# Editing an antibody against a helix-turn-helix domain

Our target was a helix-turn-helix domain protein from Bacteroidota: MIRDSDKITLKQLGGRIKVLRLAKKLTFRKMALRCNVDFSDIQKIESGKVNITVITLIELAKALEVEPMELLNFNES

Our starting binder was an antibody Fv: VH: EVQLQQSGAELVKPGASVKLSCKASGYTFTDDFMHWVKQRPGRGLEWIGRIDPLLDSAKYNLKFKSKATLTVDKPSSTAYMQLSSLTSEDSAVYYCARGSDELRNAMDYWGQGTTLTVSS VL: QAVVTQESALTTSPGETVTLTCRSSTGADLDDHNVNWVQEKPRHLFTGLIGGDNNRVPGVPARFSGSLIGNKAALTITGAQTEDEAIYFCALDTGSAVVFGGGTKLTVL

Structure prediction before any mutation:
Amino acid sequence: MIRDSDKITLKQLGGRIKVLRLAKKLTFRKMALRCNVDFSDIQKIESGKVNITVITLIELAKALEVEPMELLNFNES
Amino acid sequence: EVQLQQSGAELVKPGASVKLSCKASGYTFTDDFMHWVKQRPGRGLEWIGRIDPLLDSAKYNLKFKSKATLTVDKPSSTAYMQLSSLTSEDSAVYYCARGSDELRNAMDYWGQGTTLTVSS
Amino acid sequence: QAVVTQESALTTSPGETVTLTCRSSTGADLDDHNVNWVQEKPRHLFTGLIGGDNNRVPGVPARFSGSLIGNKAALTITGAQTEDEAIYFCALDTGSAVVFGGGTKLTVL
């Protein structure tokens, strides 16, 4: 069951991924070349539209060259 | 500043082919898609296709699949559209438009258009 | 094959709020990920207004906003100005194709 608080968390995850992607100057297509996640799925994840698996989280972290825990570190800002 | 400079007007005969160009500046050419759009008076806008300069791959509206061929020349930051077997139905203004990767291929910047006239 | 329908014409006045709509004929949900808005001014001057997730193209005035409910997309101009007189197209990107609406001629009197 997806609660309203869960939707907020998904948007926070998407926001964190966006910050890291732009810091590396990656387009969605260039980011997708670095991992096993299609660029259209990366777009949906950044928009907070998708509840992702742990495996997908690890793939995104690989593409961004960070530890997976950094993607969940959205309390900082 | 992003600019898309299109080639000049063309007057061609039926049955011929033409190659239209769109020179991009003000951004990294391979970062974004390039769309091509047809406009005829009273007929609105028709999407012809788009090309991904990063992967050198194109997608086409099925209506234009046998009519149009989209290519790029990365060193000159130029997109091309070749139209073949021209008929009077191909007389139109043709636009290139940048498809922003960040904005899900939204057509954010447009060229000035190239007028193609197919006349006997 | 999707058909995208827009109002053919609307009239507003400076300072008024006006809403342009865009509907899909297939009943398929329009999605804030796949609807774009484009403005055409005289002498074939095309500019993008709204892109993915209803985000404004950089440089577009804040009075332009997009929204999406079900199979209906809306472009709202809050406080219309005389320079907003133009033709407005919505575009549906299905992933494999882009389908334009017929365009709405907005008159600002």
């Amino acid at each position: 069951m997806i609660r309203d608080s869960d939707k907020i968390t998904l948007k926070q995850l998407g926001g964190r991924i966006k910050v890291l992607r732009l810091a590396k100057k990656l387009t969605f297509r260039k980011m997708a070349l670095r991992c096993n996640v299609d660029f259209s799925d990366i777009q949906k994840i950044e928009s907070g539209k998708v509840n992702i698996t742990v495996i997908t989280l690890i793939e995104l972290a690989k593409a961004l060259e960070v530890e997976p825990m950094e993607l969940l570190n959205f309390n900082e800002s | 500043e992003v600019q898309l400079q299109q080639s000049g007007a063309e007057l061609v005969k039926p049955g011929a082919s033409v190659k239209l160009s769109c020179k991009a500046s003000g951004y990294t050419f391979t970062d974004d898609f390039m769309h091509w759009v047809k406009q005829r008076p009273g007929r609105g806008l028709e999407w012809i296709g788009r090309i991904d300069p990063l992967l050198d791959s194109a997608k086409y509206n099925l209506k234009f699949k046998s009519k149009a061929t989209l290519t790029v020349d990365k060193p000159s930051s130029t997109a091309y559209m070749q139209l073949s077997s021209l008929t009077s139905e191909d007389s139109a203004v043709y636009y290139c438009a940048r498809g922003s990767d960040e904005l899900r291929n939204a057509m954010d910047y447009w060229g000035q258009g190239t007028t193609l006239t197919v006349s006997s | 094959q999707a058909v995208v329908t827009q109002e053919s014409a609307l009239t507003t006045s400076p300072g008024e709020t006006v809403t342009l709509t865009c509907r899909s004929s297939t009943g398929a949900d329009l999605d804030d990920h796949n609807v774009n808005w484009v403005q055409e001014k005289p002498r074939h001057l095309f500019t993008g207004l709204i892109g993915g997730d209803n985000n404004r193209v950089p440089g577009v005035p804040a009075r332009f906003s997009g929204s999406l409910i079900g199979n209906k997309a809306a472009l709202t101009i809050t406080g219309a100005q005389t320079e907003d007189e133009a033709i407005y197209f919505c575009a549906l990107d299905t992933g494999s194709a882009v389908v334009f609406g017929g365009g709405t001629k907005l008159t600002v009197l």

The site ran across the target's helices, from Lys18 and Arg21 through Phe28, Arg29 and Lys30 to Gln43 and Ser47, with Thr27 and Lys49 in loops. Notice how much of it was positively charged. We number residues sequentially along each chain, without an antibody scheme. All structures and binding effects here were computed, not measured, and may be mistaken.

## Heavy-chain T30D and R104K

We begin with two heavy-chain residues. Thr30 in CDR-H1 made a backbone hydrogen bond to target Arg29, while Arg104 in CDR-H3 lay against Gln43 and hydrogen-bonded to its backbone and to Ser47.

In the T30D/R104K variant, predicted recognition improved over the starting design, making it the running best. Asp30 kept the backbone bond and added a salt bridge to target Lys30. Lys104 rested on Phe28 and Gln43 without the old hydrogen bonds, and light-chain His33 left Lys49. The added acid plausibly helped, but neither edit was tried alone.

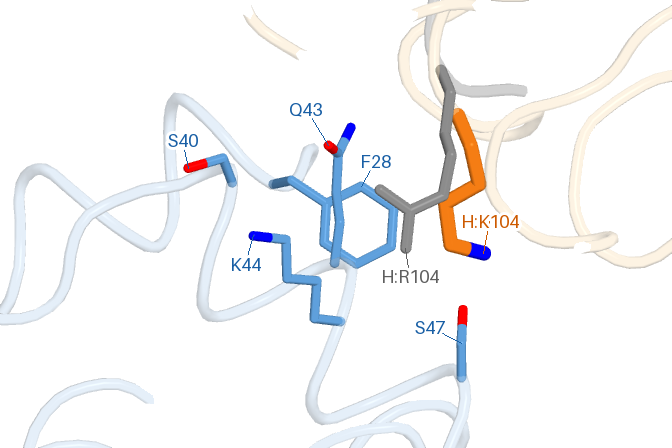
Heavy-chain R104K near target Phe28, Gln43 and Ser47, with the old side chain gray, the new one orange and target residues blue. In every panel, a dashed line is a polar contact in that particular model; only those that persist from model to model count as bonds in the text.

## Heavy-chain D32E

Heavy-chain Asp32 only grazed target Arg29. With D32E, the binder was expected to bind about as tightly, and the running best stood. The longer acid made no more contact than the shorter one.

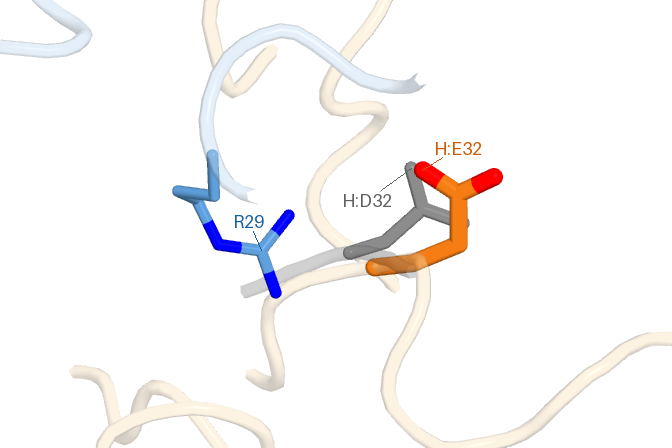
Heavy-chain D32E beside target Arg29.

## Light-chain D31K and D32E

In CDR-L1, light-chain Asp31 and Asp32 both formed salt bridges with target Lys49. For predicted binding, D31K with D32E was roughly neutral and was not kept. Both bridges disappeared, but light-chain Asp53 picked up Lys49 and heavy-chain Lys104 bonded to Ser47, perhaps compensating.

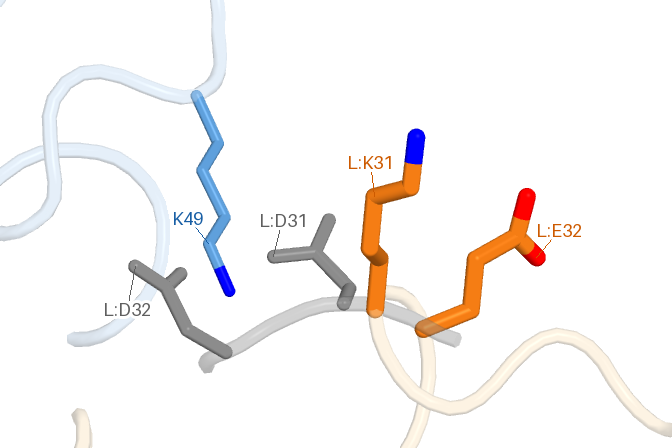
Light-chain D31K and D32E with target Lys49.

## Heavy-chain L54Y and light-chain H33R

Heavy-chain Leu54 in CDR-H2 rested on target Arg29 and Lys30, and light-chain His33 on Gln43 and Lys44.

In this variant, modelled recognition was poorer than in the running best. Tyr54 contacted Lys30 and Leu33 but left Arg29, while Arg33 put a positive charge beside Lys44. Heavy-chain Glu102 also lost its salt bridge to Lys18. Any of these could have contributed.

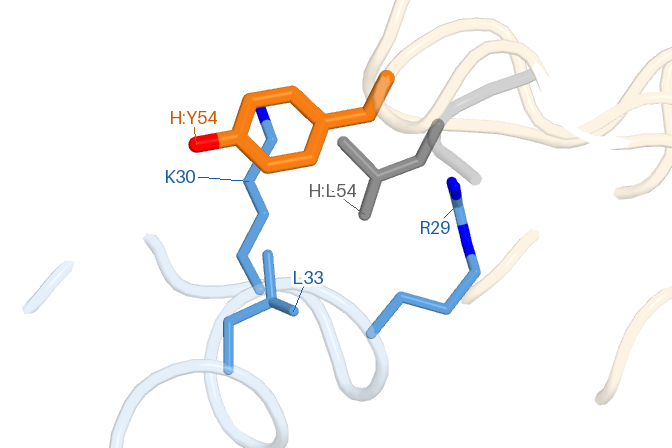
Heavy-chain L54Y with target Arg29, Lys30 and Leu33.

## Heavy-chain D52G and light-chain D53N

Heavy-chain Asp52 lay against target Arg29 and formed a salt bridge with it, while light-chain Asp53 in CDR-L2 hydrogen-bonded to Ser47.

With D52G and D53N, the binder was expected to bind far less tightly. It could not be placed reliably, so we had no new contacts to read. Removing two acids from this basic site was the likely cost.

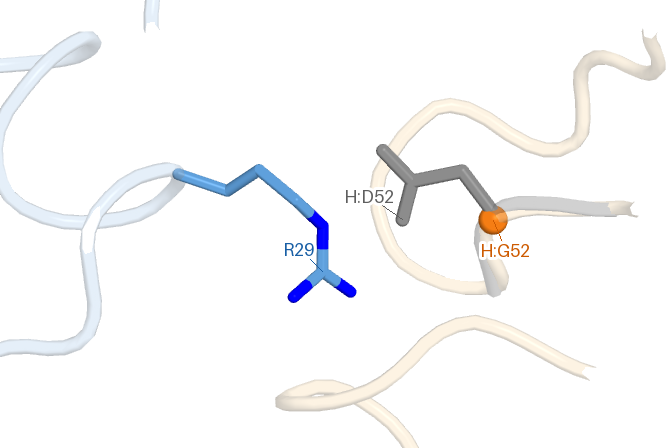
Heavy-chain D52G beside target Arg29, overlaid on the earlier design's pose.

## Heavy-chain D32T and light-chain D53E

Heavy-chain Asp32 was marginal to target Arg29, and light-chain Asp53 held Ser47. For computed binding, D32T with D53E was detrimental.

Thr32 remained marginal, and Glu53 kept Ser47 while gaining a salt bridge to Lys49. However, heavy-chain Glu102 lost Lys18, and Lys104 traded Phe28 for Ser47. A local gain may have been outweighed by shifts elsewhere.

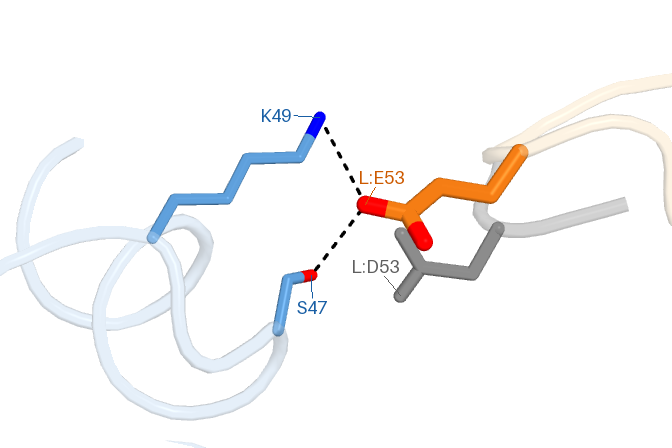
Light-chain D53E with target Ser47 and Lys49.

## Heavy-chain D52V and L55G

Here heavy-chain Asp52, paired with target Arg29, changed alongside Leu55, which just brushed Leu33. In this variant, predicted recognition was much poorer than in the running best, with no dependable binding arrangement. Valine cannot form a salt bridge, and glycine may also have loosened the loop.

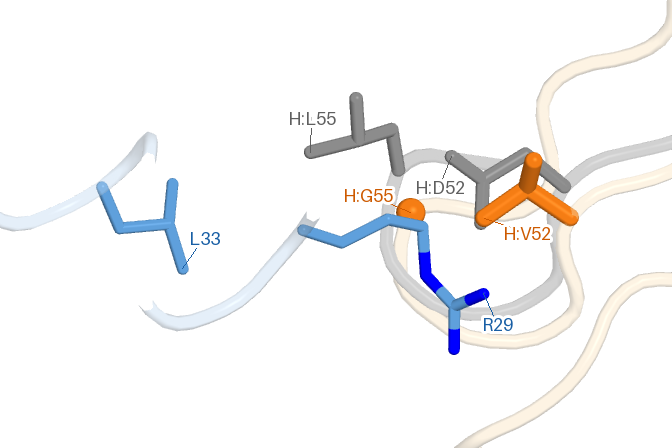
Heavy-chain D52V and L55G with target Arg29 and Leu33.

## Heavy-chain D31P

Heavy-chain Asp31 lay against target Thr27, made a backbone hydrogen bond to Arg29 and formed a salt bridge with Lys30.

With D31P, the binder was expected to bind much less tightly, and its position became uncertain. Proline removes the charge and constrains the backbone, and either could explain the loss.

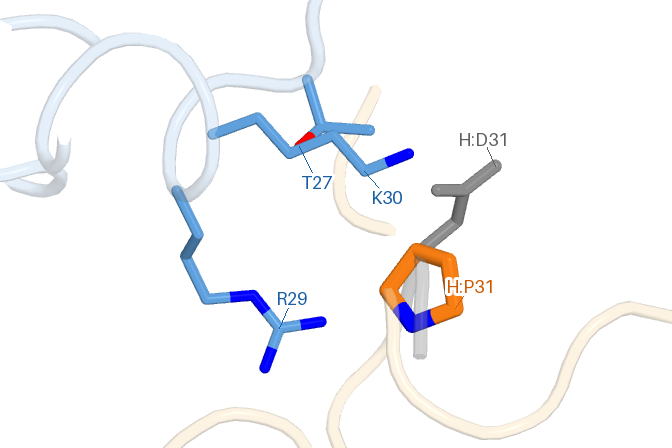
Heavy-chain D31P with target Thr27, Arg29 and Lys30.

## Heavy-chain D30L and D101W

Heavy-chain Asp30 engaged target Arg29 and Lys30. Asp101 in CDR-H3 sat against Thr27 and Phe28, bonded to the Phe28 backbone and paired with Arg29.

For predicted binding, D30L with D101W was severely detrimental, leaving no trustworthy complex. These hydrophobic side chains could replace neither salt bridge, and tryptophan may have been too bulky.

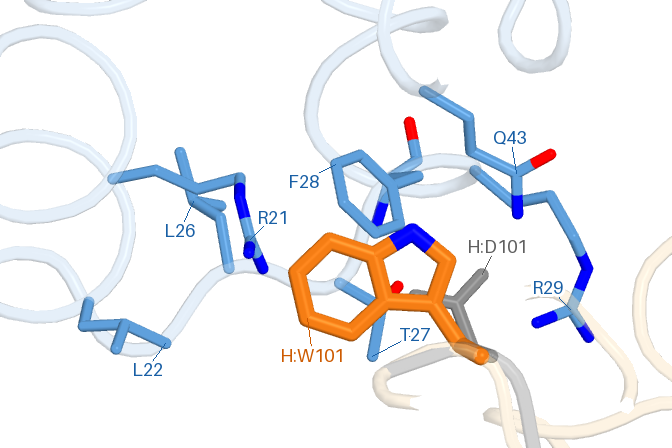
Heavy-chain D101W near target Thr27, Phe28 and Arg29, overlaid on the earlier design's pose.

## Heavy-chain F33T

Heavy-chain Phe33 in CDR-H1 pressed against target Arg29 and Phe39. In the F33T variant, modelled recognition improved, and it became the running best.

Yet Thr33 scarcely reached Arg29. Heavy-chain Asp52 and Lys104 lost packing, and light-chain Asp31 lost its bridge to Lys49. These losses do not explain the gain, although a smaller residue might have let the acids settle better around Arg29.

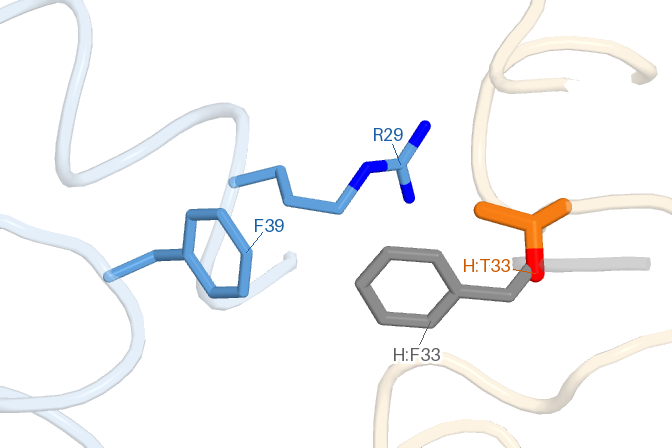
Heavy-chain F33T with target Arg29 and Phe39.

## Heavy-chain D101N

Heavy-chain Asp101 now bonded to the backbones of both target Phe28 and Arg29, while keeping its packing and its Arg29 salt bridge.

With D101N, the binder was expected to bind far less tightly, and no reliable placement emerged. Asparagine is nearly the same size, so this single edit suggested that the charged carboxylate itself mattered.

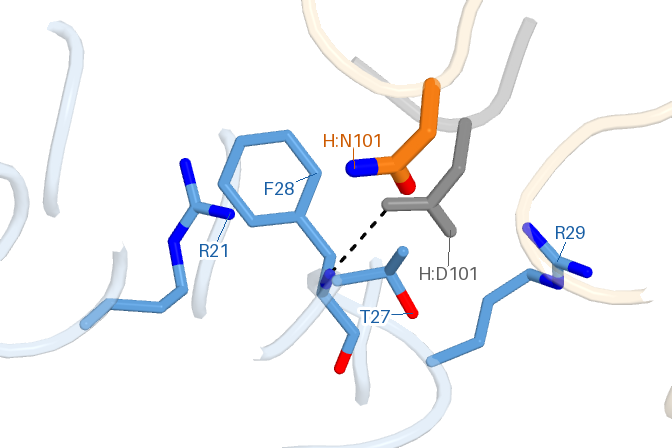
Heavy-chain D101N with target Thr27, Phe28 and Arg29.

## Heavy-chain T33F and S100N

Heavy-chain Thr33 only skimmed target Arg29, and Ser100 had no consistent contact. For computed binding, T33F with S100N was detrimental.

The restored phenylalanine again met Arg29 and Phe39, but heavy-chain Asp101 lost its bond to the Arg29 backbone. That fitted the idea that the ring hindered a neighboring acid, though Asn100, still without a steady contact, could have contributed.

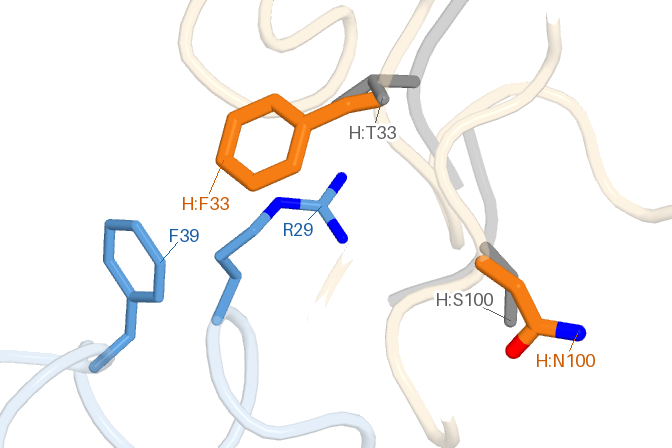
Heavy-chain T33F and S100N with target Arg29 and Phe39.

## Heavy-chain D32N and D52E

Heavy-chain Asp32 lay at the fringe of target Arg29, while Asp52 formed a salt bridge with it. In this variant, predicted recognition was far poorer than in the running best, and the complex was poorly defined.

Glu52 kept the charge, so aspartate's shorter reach may have mattered, although the acid lost at position 32 clouded that inference.

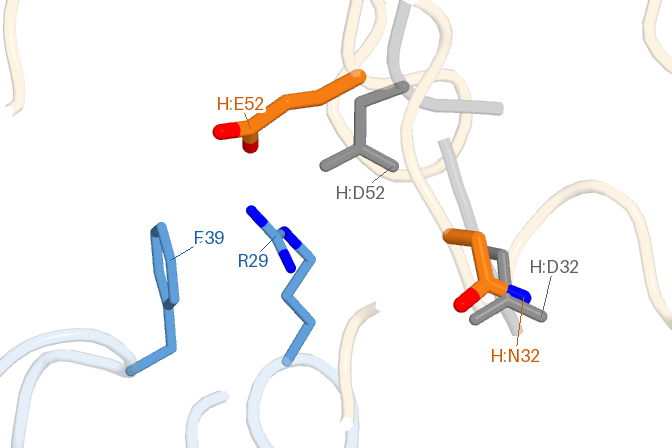
Heavy-chain D52E and D32N with target Arg29 and Phe39.

## Heavy-chain L54Y and light-chain D53Q

Heavy-chain Leu54 now spanned target Arg29, Lys30 and Leu33, and light-chain Asp53 held Ser47 and Lys49. With L54Y and D53Q, the binder was expected to bind much less tightly.

Tyr54 again left Arg29, and heavy-chain Glu102 again lost Lys18. Gln53 contacted Lys44 and hydrogen-bonded to Lys49, giving up the salt bridge and Ser47. Both edits plausibly weakened useful contacts.

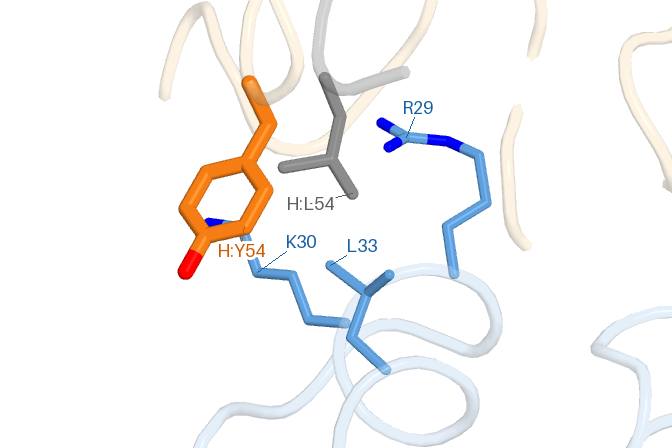
Heavy-chain L54Y beside target Arg29, Lys30 and Leu33.

## Heavy-chain L54T and E102D

Alongside heavy-chain Leu54, with its contacts to target Arg29, Lys30 and Leu33, we turn to Glu102, which bridged Lys18 and Arg21 near Glu46.

For modelled binding, L54T with E102D was strongly detrimental, with no credible placement. Threonine offers less hydrophobic surface, and aspartate may have fallen short of the two basic residues.

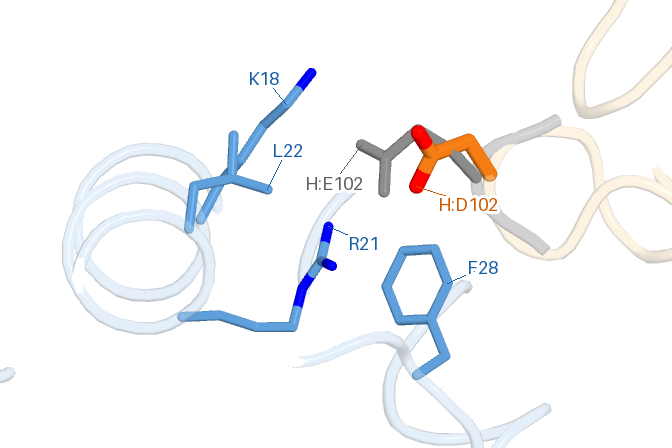
Heavy-chain E102D near target Lys18, Arg21, Leu22 and Phe28.

## Heavy-chain D32E and P53A

Heavy-chain Asp32 and Pro53 each made only glancing contact with target Arg29. In the D32E/P53A variant, predicted recognition improved, and it became the running best.

Glu32 stayed peripheral and Ala53 made no steady contact, but neighboring Asp52 regained its packing against Arg29. Removing proline may have relaxed CDR-H2. D32E alone had been neutral, but in an earlier background, so we could not assign the credit firmly.

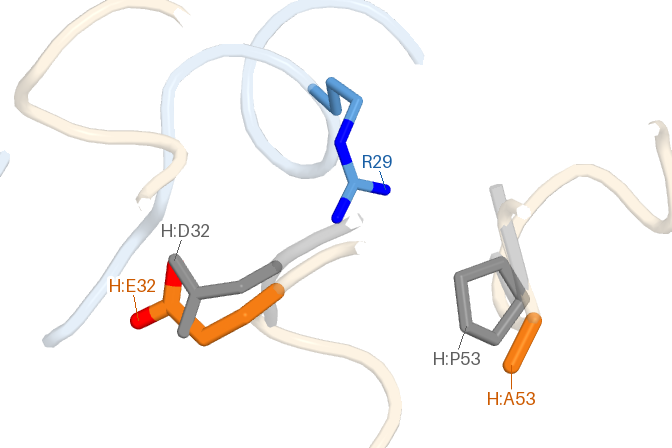
Heavy-chain D32E and P53A beside target Arg29.

## What this target wanted

The best design carried heavy-chain T30D, D32E, F33T, P53A and R104K, with the light chain unchanged. It had a confidently modelled interface and was predicted to bind far better than the start.

Its sequence was: VH: EVQLQQSGAELVKPGASVKLSCKASGYTFDDETMHWVKQRPGRGLEWIGRIDALLDSAKYNLKFKSKATLTVDKPSSTAYMQLSSLTSEDSAVYYCARGSDELKNAMDYWGQGTTLTVSS VL: QAVVTQESALTTSPGETVTLTCRSSTGADLDDHNVNWVQEKPRHLFTGLIGGDNNRVPGVPARFSGSLIGNKAALTITGAQTEDEAIYFCALDTGSAVVFGGGTKLTVL

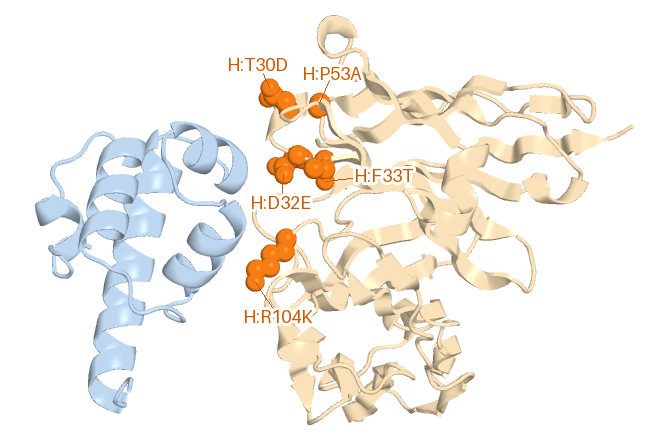
The final complex, with the target pale blue, the binder pale orange and side chains differing from the start as orange spheres.

So what did the predictions favor? Above all, they favored well-placed acids. Heavy-chain Asp52 and Asp101 paired with target Arg29, Asp30 and Asp31 with Lys30, and Glu102 with Lys18 and Arg21. Light-chain Asp53 served Ser47 and Lys49. On the heavy chain, Leu54 supplied aliphatic packing, Lys104 rested on Gln43, and threonine beat phenylalanine at position 33.

The predictions argued against neutralizing heavy-chain Asp101 or putting proline at heavy-chain position 31. With less certainty, because those edits came in pairs, they disfavored replacing heavy-chain Asp52, Leu54 or Glu102, or light-chain Asp53, even with another acid where one already sat. The CDR-L1 acids looked more negotiable, and extra packing was no guarantee of better predicted binding.